# Nanobody swaps against a DUF2203 family protein

The site on this DUF2203 family protein from Actinomycetota poses a mixed chemical problem. It combines nonpolar helical surface, which favors burial, with charged side chains and exposed backbone, which need polar partners once water is displaced. The binder is a nanobody (VHH), and numbering is sequential along each chain.

Target: MSEEEEKPIRHFSAEEANALLPSVAPLVEELRDAHALMEERQDEVTESIPTNGGGAVHREFREATSRAAKALGGLEELGLVVRDPSSGLVDFPAVREGQEVFLCWRLGEPSVAWFHPPETGFAGREPL

Starting nanobody: EVQLVESGGGLVQAGGSLRLSCVASGITYKLLRIAWYRQPPGNERDWVATILFGIANYADSVKGRFTVSRDNAKNTLYLQMNSLEPEDTATYYCWDRQLRIWGQGTLVTVSS

Backbone model:
């Protein structure tokens, strides 16, 4: 258990990140979809009159949460950092000119073509 | 750099309460999966609780006594510890799964 938590951060080249997109994109899509359903059901669970914990809305919430957790875990095993499940925004840890940066990709973009330093995020990303 | 700093530890009598904080700095995004671990003296780190997508899960040994919450505006994770027992004595750490960073820890000592 603790060994997984202490694995070194995988650093990606742009070429490696782009080669991984066919594996990454489906997971990001699943995460976005599951997360959206989770949020929708969370609102319904919060607004319902509590009668028991076994209703259909509660089961759907648990199922959506499990799907989201699995998709997130798959991305984490590949070495990615998920930034925003709703928009499908992920970062690939990288090194550029001796500096730790992130290669930035959002669901729907044709390739990994941007980077940013850790402190600026998506809003400060620059073309590779 | 992203850093996690725990605080709020101290000496407390059995049956008492403490609230620990974990402050994240250098972060521009909400952390999605953050956990509390503890390391009793002379033992390995044990999982205590995790927040994933704002939903908390707990180890059986603390369920019902410990509560995790988060203040996103302050980038702070809390661990409310009630009904403390001497077996809860440990250094408590927060951990970010995705960035694989640990805080430095905060010591909790529960006396009988």
């Amino acid at each position: 258990m603790s060994e997984e938590e202490e694995k070194p951060i995988r650093h990606f080249s742009a070429e490696e990140a782009n080669a991984l997109l066919p594996s990454v994109a489906p997971l990001v899509e699943e995460l976005r979809d599951a997360h959206a359903l989770m949020e929708e059901r969370q609102d319904e669970v919060t607004e319902s009159i509590p009668t028991n914990g076994g209703g259909a809305v509660h089961r759907e919430f648990r199922e959506a949460t499990s799907r989201a957790a699995k998709a997130l875990g798959g991305l984490e095993e590949l070495g990615l950092v998920v930034r925003d499940p709703s928009s499908g925004l992920v970062d690939f840890p990288a090194v550029r000119e001796g500096q730790e940066v992130f290669l930035c990709w959002r669901l729907g973009e044709p390739s990994v073509a941007w980077f940013h330093p850790p402190e600026t995020g998506f809003a400060g990303r620059e073309p590779l | 750099e992203v850093q996690l700093v725990e605080s709020g530890g101290g000496l407390v009598q059995a049956g008492g309460s403490l609230r620990l904080s974990c402050v994240a700095s250098g972060i521009t995004y909400k952390l999605l999966r953050i956990a509390w671990y503890r390391q009793p003296p002379g033992n390995e780190r044990d999982w205590v609780a995790t927040i994933l997508f704002g939903i908390a899960n707990y180890a059986d040994s603390v369920k019902g006594r410990f509560t995790v919450s988060r203040d996103n505006a302050k980038n702070t994770l809390y661990l409310q510890m009630n009904s403390l027992e001497p077996e809860d004595t440990a250094t408590y750490y927060c951990w970010d799964r995705q960035l694989r960073i640990w805080g430095q820890g905060t010591l909790v000592t529960v006396s009988s």

Every structure and effect described here comes from computational prediction, not measurement. Each trial is compared with the incumbent, the best design so far.

## Trial 1: T28P+F53P+R100V

T28P+F53P+R100V is expected to hurt badly. In the incumbent, Phe53 in CDR2 lies against target Leu31, His35, Met38, Ala68 and Leu72, Arg100 in CDR3 hydrogen-bonds to the target backbone at Lys7 and Pro8, and Thr28 has no steady partner. The variant cannot be placed reliably. Lost contacts or proline's backbone restrictions could be responsible.

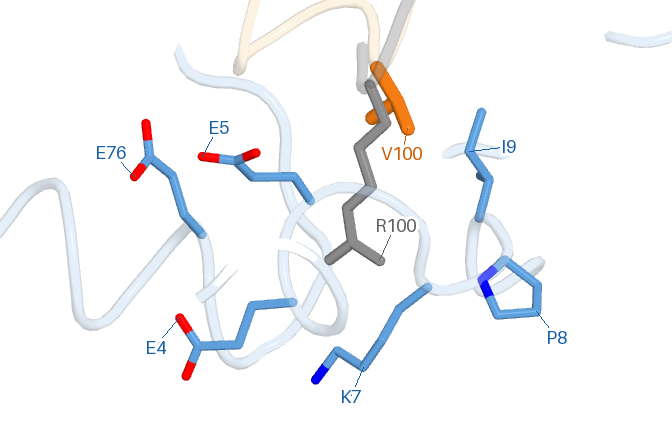
R100V overlaid on the incumbent's pose near target Lys7, Pro8 and Ile9, with the old side chain gray, the new one orange and target residues blue. Dashes in these pictures mark polar contacts in a single prediction; only those that persist from model to model count as bonds in the text.

## Trial 2: Y29R+L32V+L52M

Y29R+L32V+L52M is predicted to be harmful. Leu32 in CDR1 rests on target Val82 and Pro85, while Tyr29 grazes target Arg83 and Leu52 grazes Ala69 and Leu72. The variant's position is uncertain. Valine may fall short, or the new arginine may repel Arg83, but no swap is isolated.

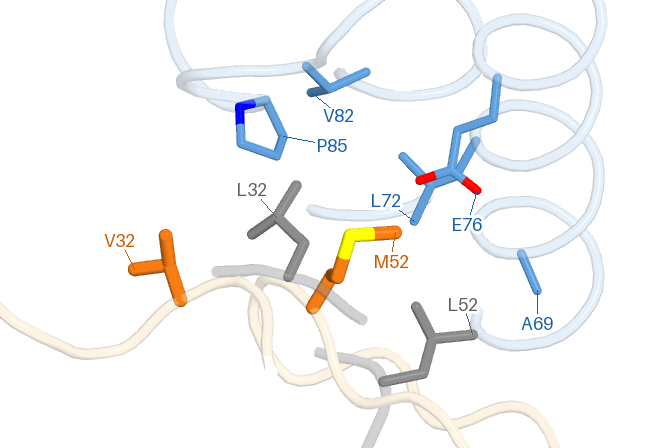
L52M and L32V beside target Ala69, Leu72, Val82 and Pro85.

## Trial 3: L99F

L99F is expected to hurt. Leu99 in CDR3 sits against Val81 on a target strand, and phenylalanine leaves the docking unresolved. Both are nonpolar, so the ring's size or shape is the likelier problem.

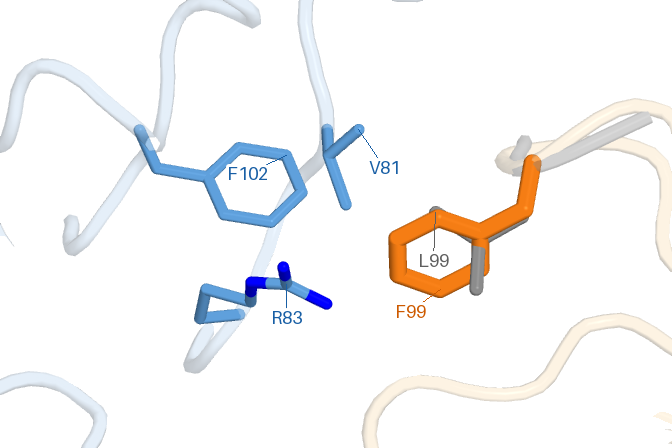
L99F overlaid on the incumbent's pose near target Val81, Arg83 and Phe102.

## Trial 4: F53G

F53G is predicted to be very harmful, and no dependable complex emerges. Glycine removes the ring that spans the target helices from Leu31 and Met38 to Ala68 and Leu72, suggesting that this patch needs filling.

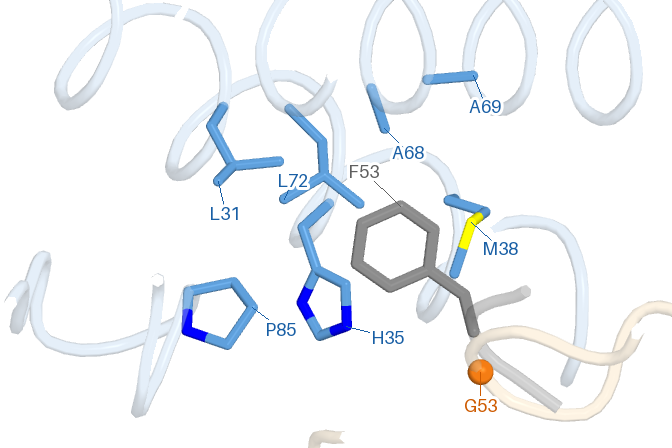
F53G overlaid on the incumbent's pose among target Leu31, His35, Met38, Ala68 and Leu72.

## Trial 5: I55L

I55L is expected to help and becomes the incumbent. Ile55 in CDR2 only brushes target Met38, Phe61 and Thr65, whereas leucine settles on Thr65. Branching farther from the backbone may suit this helical surface. Binder Ile27 also gains contact with target Thr120.

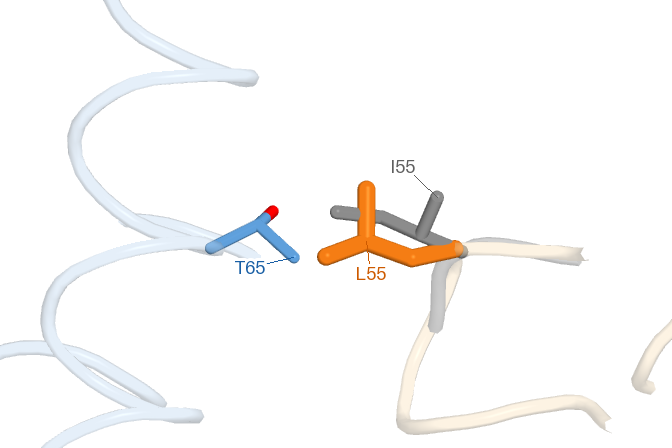
I55L beside target Thr65, with the old binder overlaid on the new pose.

## Trial 6: I27V+Y29V+T50S

I27V+Y29V+T50S is expected to hurt substantially. The incumbent's Ile27 meets target Thr120 and Gly121, Tyr29 leans on target Arg83, and Thr50 has no regular contact. The variant lacks a trustworthy pose, perhaps because the smaller side chains give up packing or loop support.

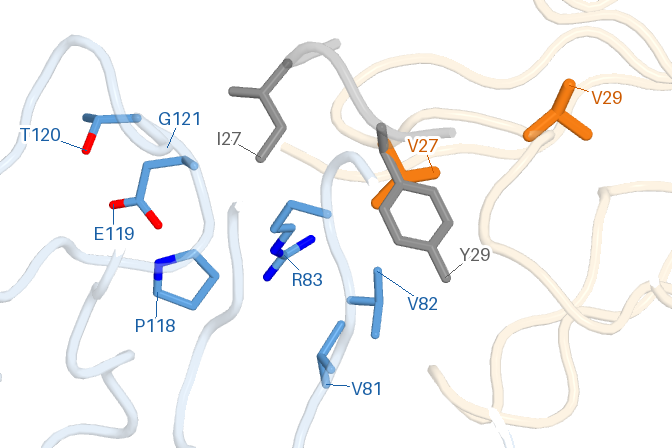
I27V and Y29V overlaid on the incumbent's pose near target Arg83, Thr120 and Gly121.

## Trial 7: R33H

R33H is predicted to be harmful. Arg33 in CDR1 forms a salt bridge with target Glu76, which the shorter, mostly neutral histidine replaces with a hydrogen bond. Binder Tyr29, Leu32 and Gln98 also lose packing on target Arg83, Leu72 and Val81, respectively, so the cost may extend beyond charge.

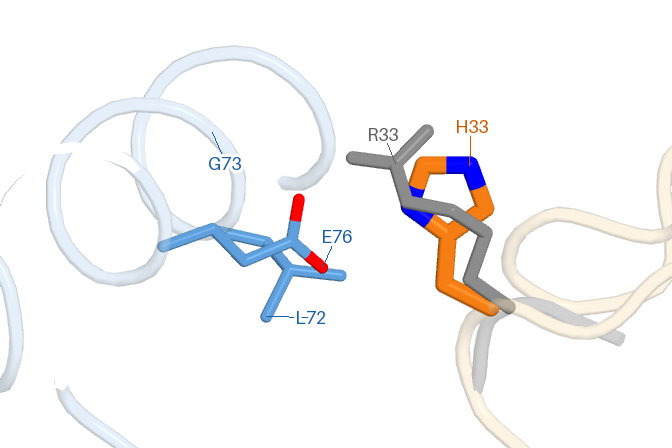
R33H beside target Leu72, Gly73 and Glu76.

## Trial 8: Y29R+F53K

Y29R+F53K is expected to hurt severely. It replaces the tyrosine against target Arg83 with a like charge and puts lysine at a largely nonpolar patch. Either could explain why the model finds no convincing placement.

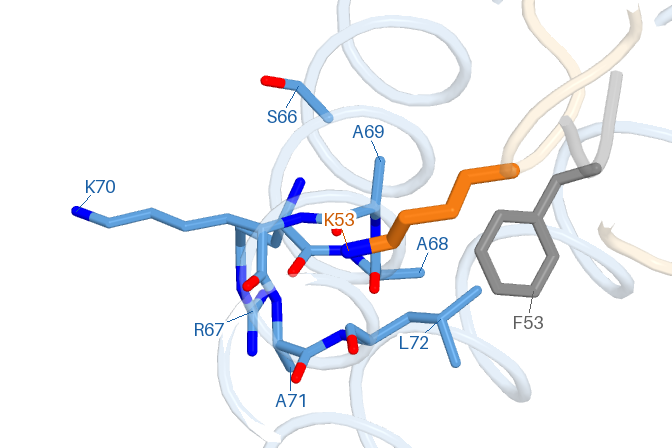
F53K overlaid on the incumbent's pose near target Ala68, Ala69 and Leu72.

## Trial 9: I34V

Though conservative, I34V is predicted to be very harmful. Ile34 in CDR1 makes no steady target contact, so contacts do not explain why the pose becomes unreliable. It may support the loop from inside the nanobody.

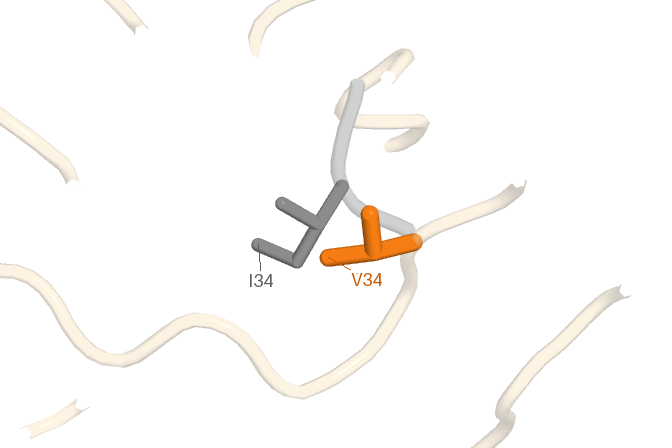
I34V, with no target residue close enough to be drawn.

## Trial 10: R33G

R33G is expected to hurt greatly and leaves the pose uncertain. Glycine offers neither arginine's salt bridge to target Glu76 nor histidine's hydrogen bond. The larger penalty than for R33H suggests that this acid needs a polar partner.

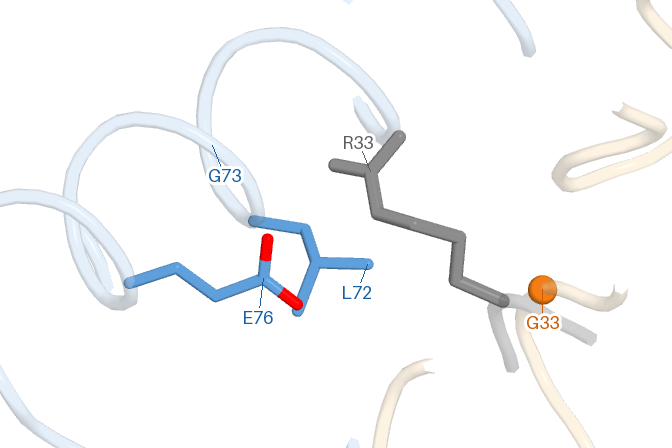
R33G beside target Leu72, Gly73 and Glu76.

## Trial 11: I27Y+Q98W

I27Y+Q98W is predicted to be harmful. Tyr27 loses isoleucine's contacts with target Thr120 and Gly121. In CDR3, Trp98 spreads over target Glu76, Gly79, Leu80, Val81 and Pro93 but lacks glutamine's hydrogen bond to the Val82 backbone. The pose shifts: binder Leu31 takes over target Val82 and Pro85 from Leu32 and forms a backbone hydrogen bond with Arg83. The new contacts apparently do not repay the losses.

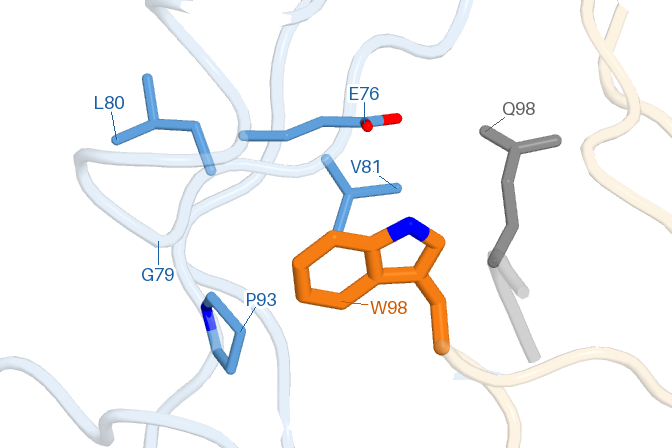
Q98W among target Glu76, Gly79, Leu80, Val81 and Pro93, with the old binder overlaid on the new pose.

## Trial 12: T28G+G54A

T28G+G54A is predicted to be helpful, and both swaps carry forward. Gly28 comes just within reach of target Arg83, where threonine had no steady contact. Gly54 only skirted target Thr65, whereas alanine's methyl meets Phe61. Loop freedom and nonpolar packing may each contribute, despite the loss of binder Ile27's packing on target Thr120 and Tyr37's hydrogen bond to target Glu5.

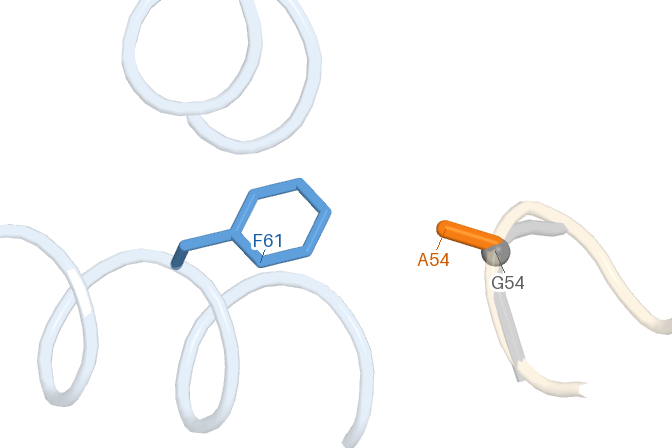
G54A beside target Phe61.

## Trial 13: Y29I+R33H+L52I

Y29I+R33H+L52I is expected to help and becomes the incumbent. Ile29 gives up tyrosine's contact with target Arg83, His33 trades the Glu76 salt bridge for a hydrogen bond and packing, and Ile52 keeps contact with target Ala69.

Nearby, the binder's Gly28 backbone now hydrogen-bonds to target Arg83, while Lys30 exchanges its Arg83 and Pro85 contacts for a salt bridge with target Asp84. Framework Tyr37 regains target Glu5. R33H alone was unfavorable in an earlier background, so the gain may depend on this rearrangement.

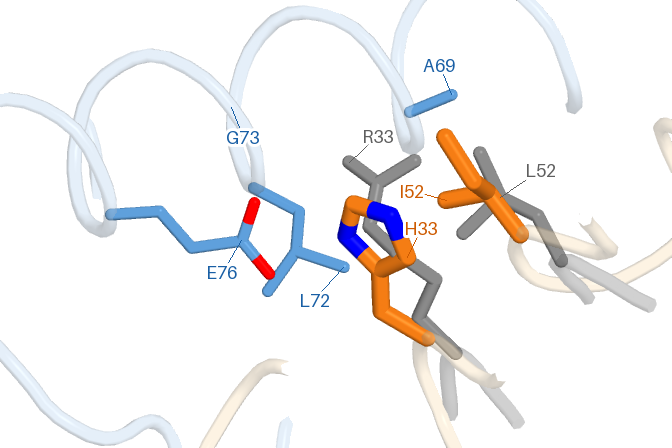
R33H and L52I beside target Ala69, Leu72 and Glu76.

## Trial 14: I52L+R100N

I52L+R100N is predicted to be very harmful. Leu52 keeps target Ala69 and adds Leu72. Asn100 touches target Glu6 but loses arginine's hydrogen bond to the Lys7 backbone and its packing on Ile9. Other contacts along the target's N-terminus reshuffle, with binder Tyr37 moving from Glu5 to the Glu4 backbone. Losing the long, positive side chain near this acidic stretch is a plausible cause, though it is not isolated.

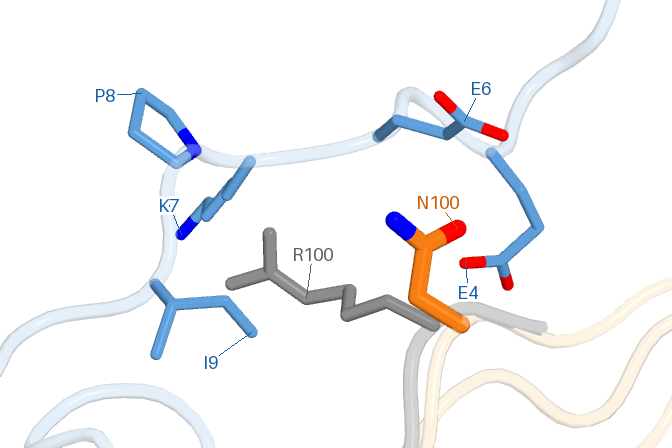
R100N near target Glu4, Glu6, Lys7 and Ile9.

## Trial 15: F53L

F53L is predicted to be harmless but brings no gain, so the incumbent stays. Leucine keeps target His35, Met38, Ala68 and Leu72 while releasing Leu31, Ala69 and Pro85. Binder Ala54 and Trp95 also lose target Phe61 and Glu4, respectively. Set beside F53G, this suggests that nonpolar bulk matters more than aromaticity.

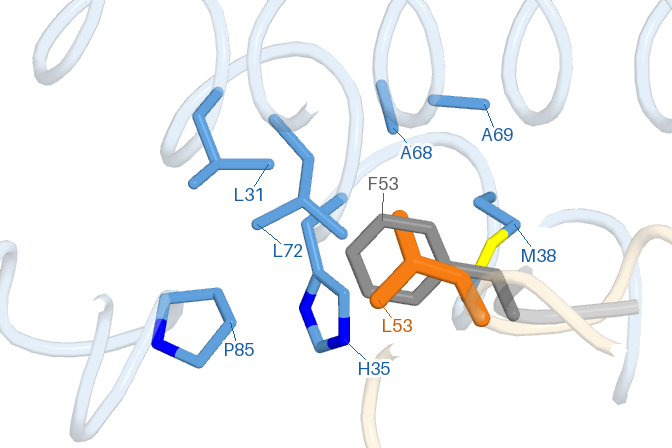
F53L among target Leu31, His35, Met38, Ala68 and Leu72.

## Trial 16: I27H+R97T

I27H+R97T is expected to hurt considerably. Ile27 now only skims target Arg83 and the loop from Pro118 to Gly121, while Arg97 in CDR3 contacts target Glu76 and forms a salt bridge with Glu4. No reliable pose remains, possibly because threonine has neither the charge nor the reach.

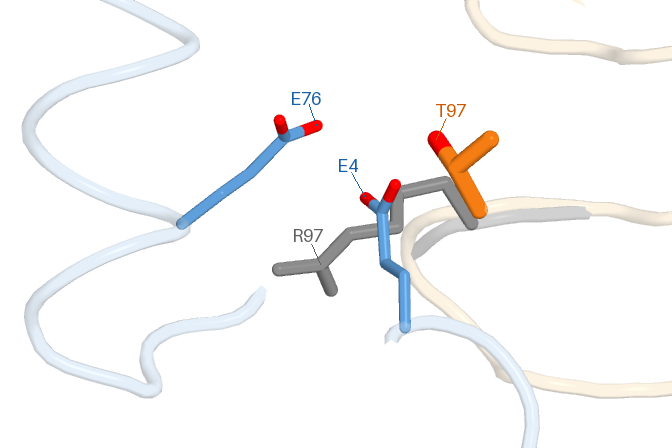
R97T overlaid on the incumbent's pose near target Glu4 and Glu76.

## Trial 17: I27P+R100K

I27P+R100K is predicted to be very harmful, with the docking again unresolved. Lysine keeps the charge but may not reproduce arginine's hold on target Lys7 and Ile9. Proline could also distort CDR1.

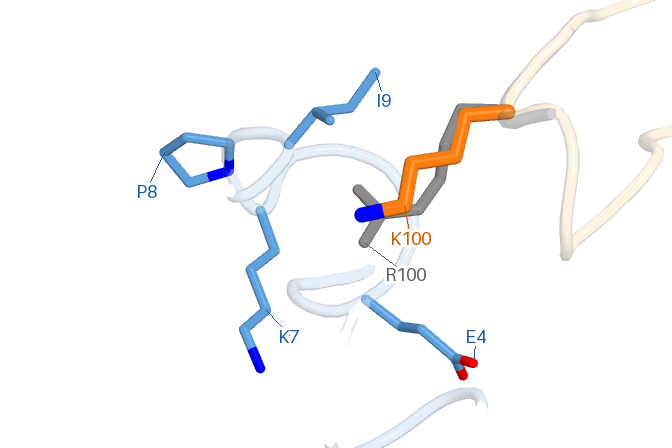
R100K overlaid on the incumbent's pose near target Glu4, Lys7, Pro8 and Ile9.

## The best design

The design from trial 13 is best overall, carrying T28G+Y29I+R33H+L52I+G54A+I55L. Its interface is confidently modelled, and it is predicted to be far better than the start.

Final nanobody: EVQLVESGGGLVQAGGSLRLSCVASGIGIKLLHIAWYRQPPGNERDWVATIIFALANYADSVKGRFTVSRDNAKNTLYLQMNSLEPEDTATYYCWDRQLRIWGQGTLVTVSS

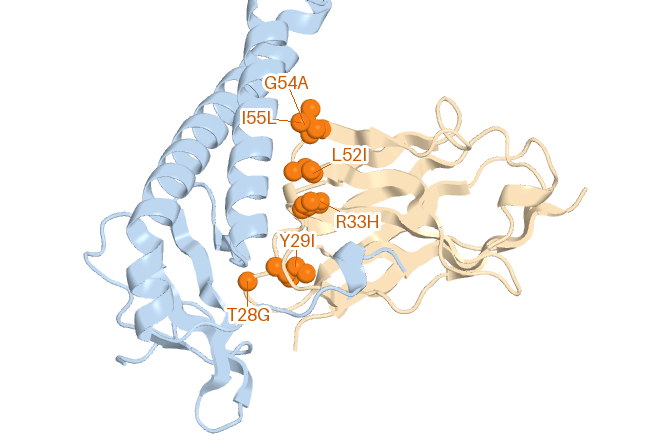
The final complex, with the target pale blue, the binder pale orange and side chains that differ from the start as orange spheres.

## What this target wants

On the target helices, the predictions favor a bulky nonpolar residue at binder position 53, either phenylalanine or leucine, flanked by Ile52, Ala54 and Leu55. Binder Leu32 and Leu99 supply aliphatic cover for target Val82, Pro85 and Val81.

Target Glu76 favors a polar partner at binder position 33: arginine in the earlier background, or histidine alongside the later swaps. The favored design also pairs binder Lys30 with target Asp84, Arg97 with Glu4 and Tyr37 with Glu5, while Gln98 and Arg100 hydrogen-bond to the target backbone and Trp95 lies against its N-terminal helix.

The predictions disfavor glycine at binder positions 33 and 53, phenylalanine at 99 and valine at 34. Replacing Ile27, Leu32, Arg97, Gln98 or Arg100 also looks risky, although that evidence comes only from combined swaps.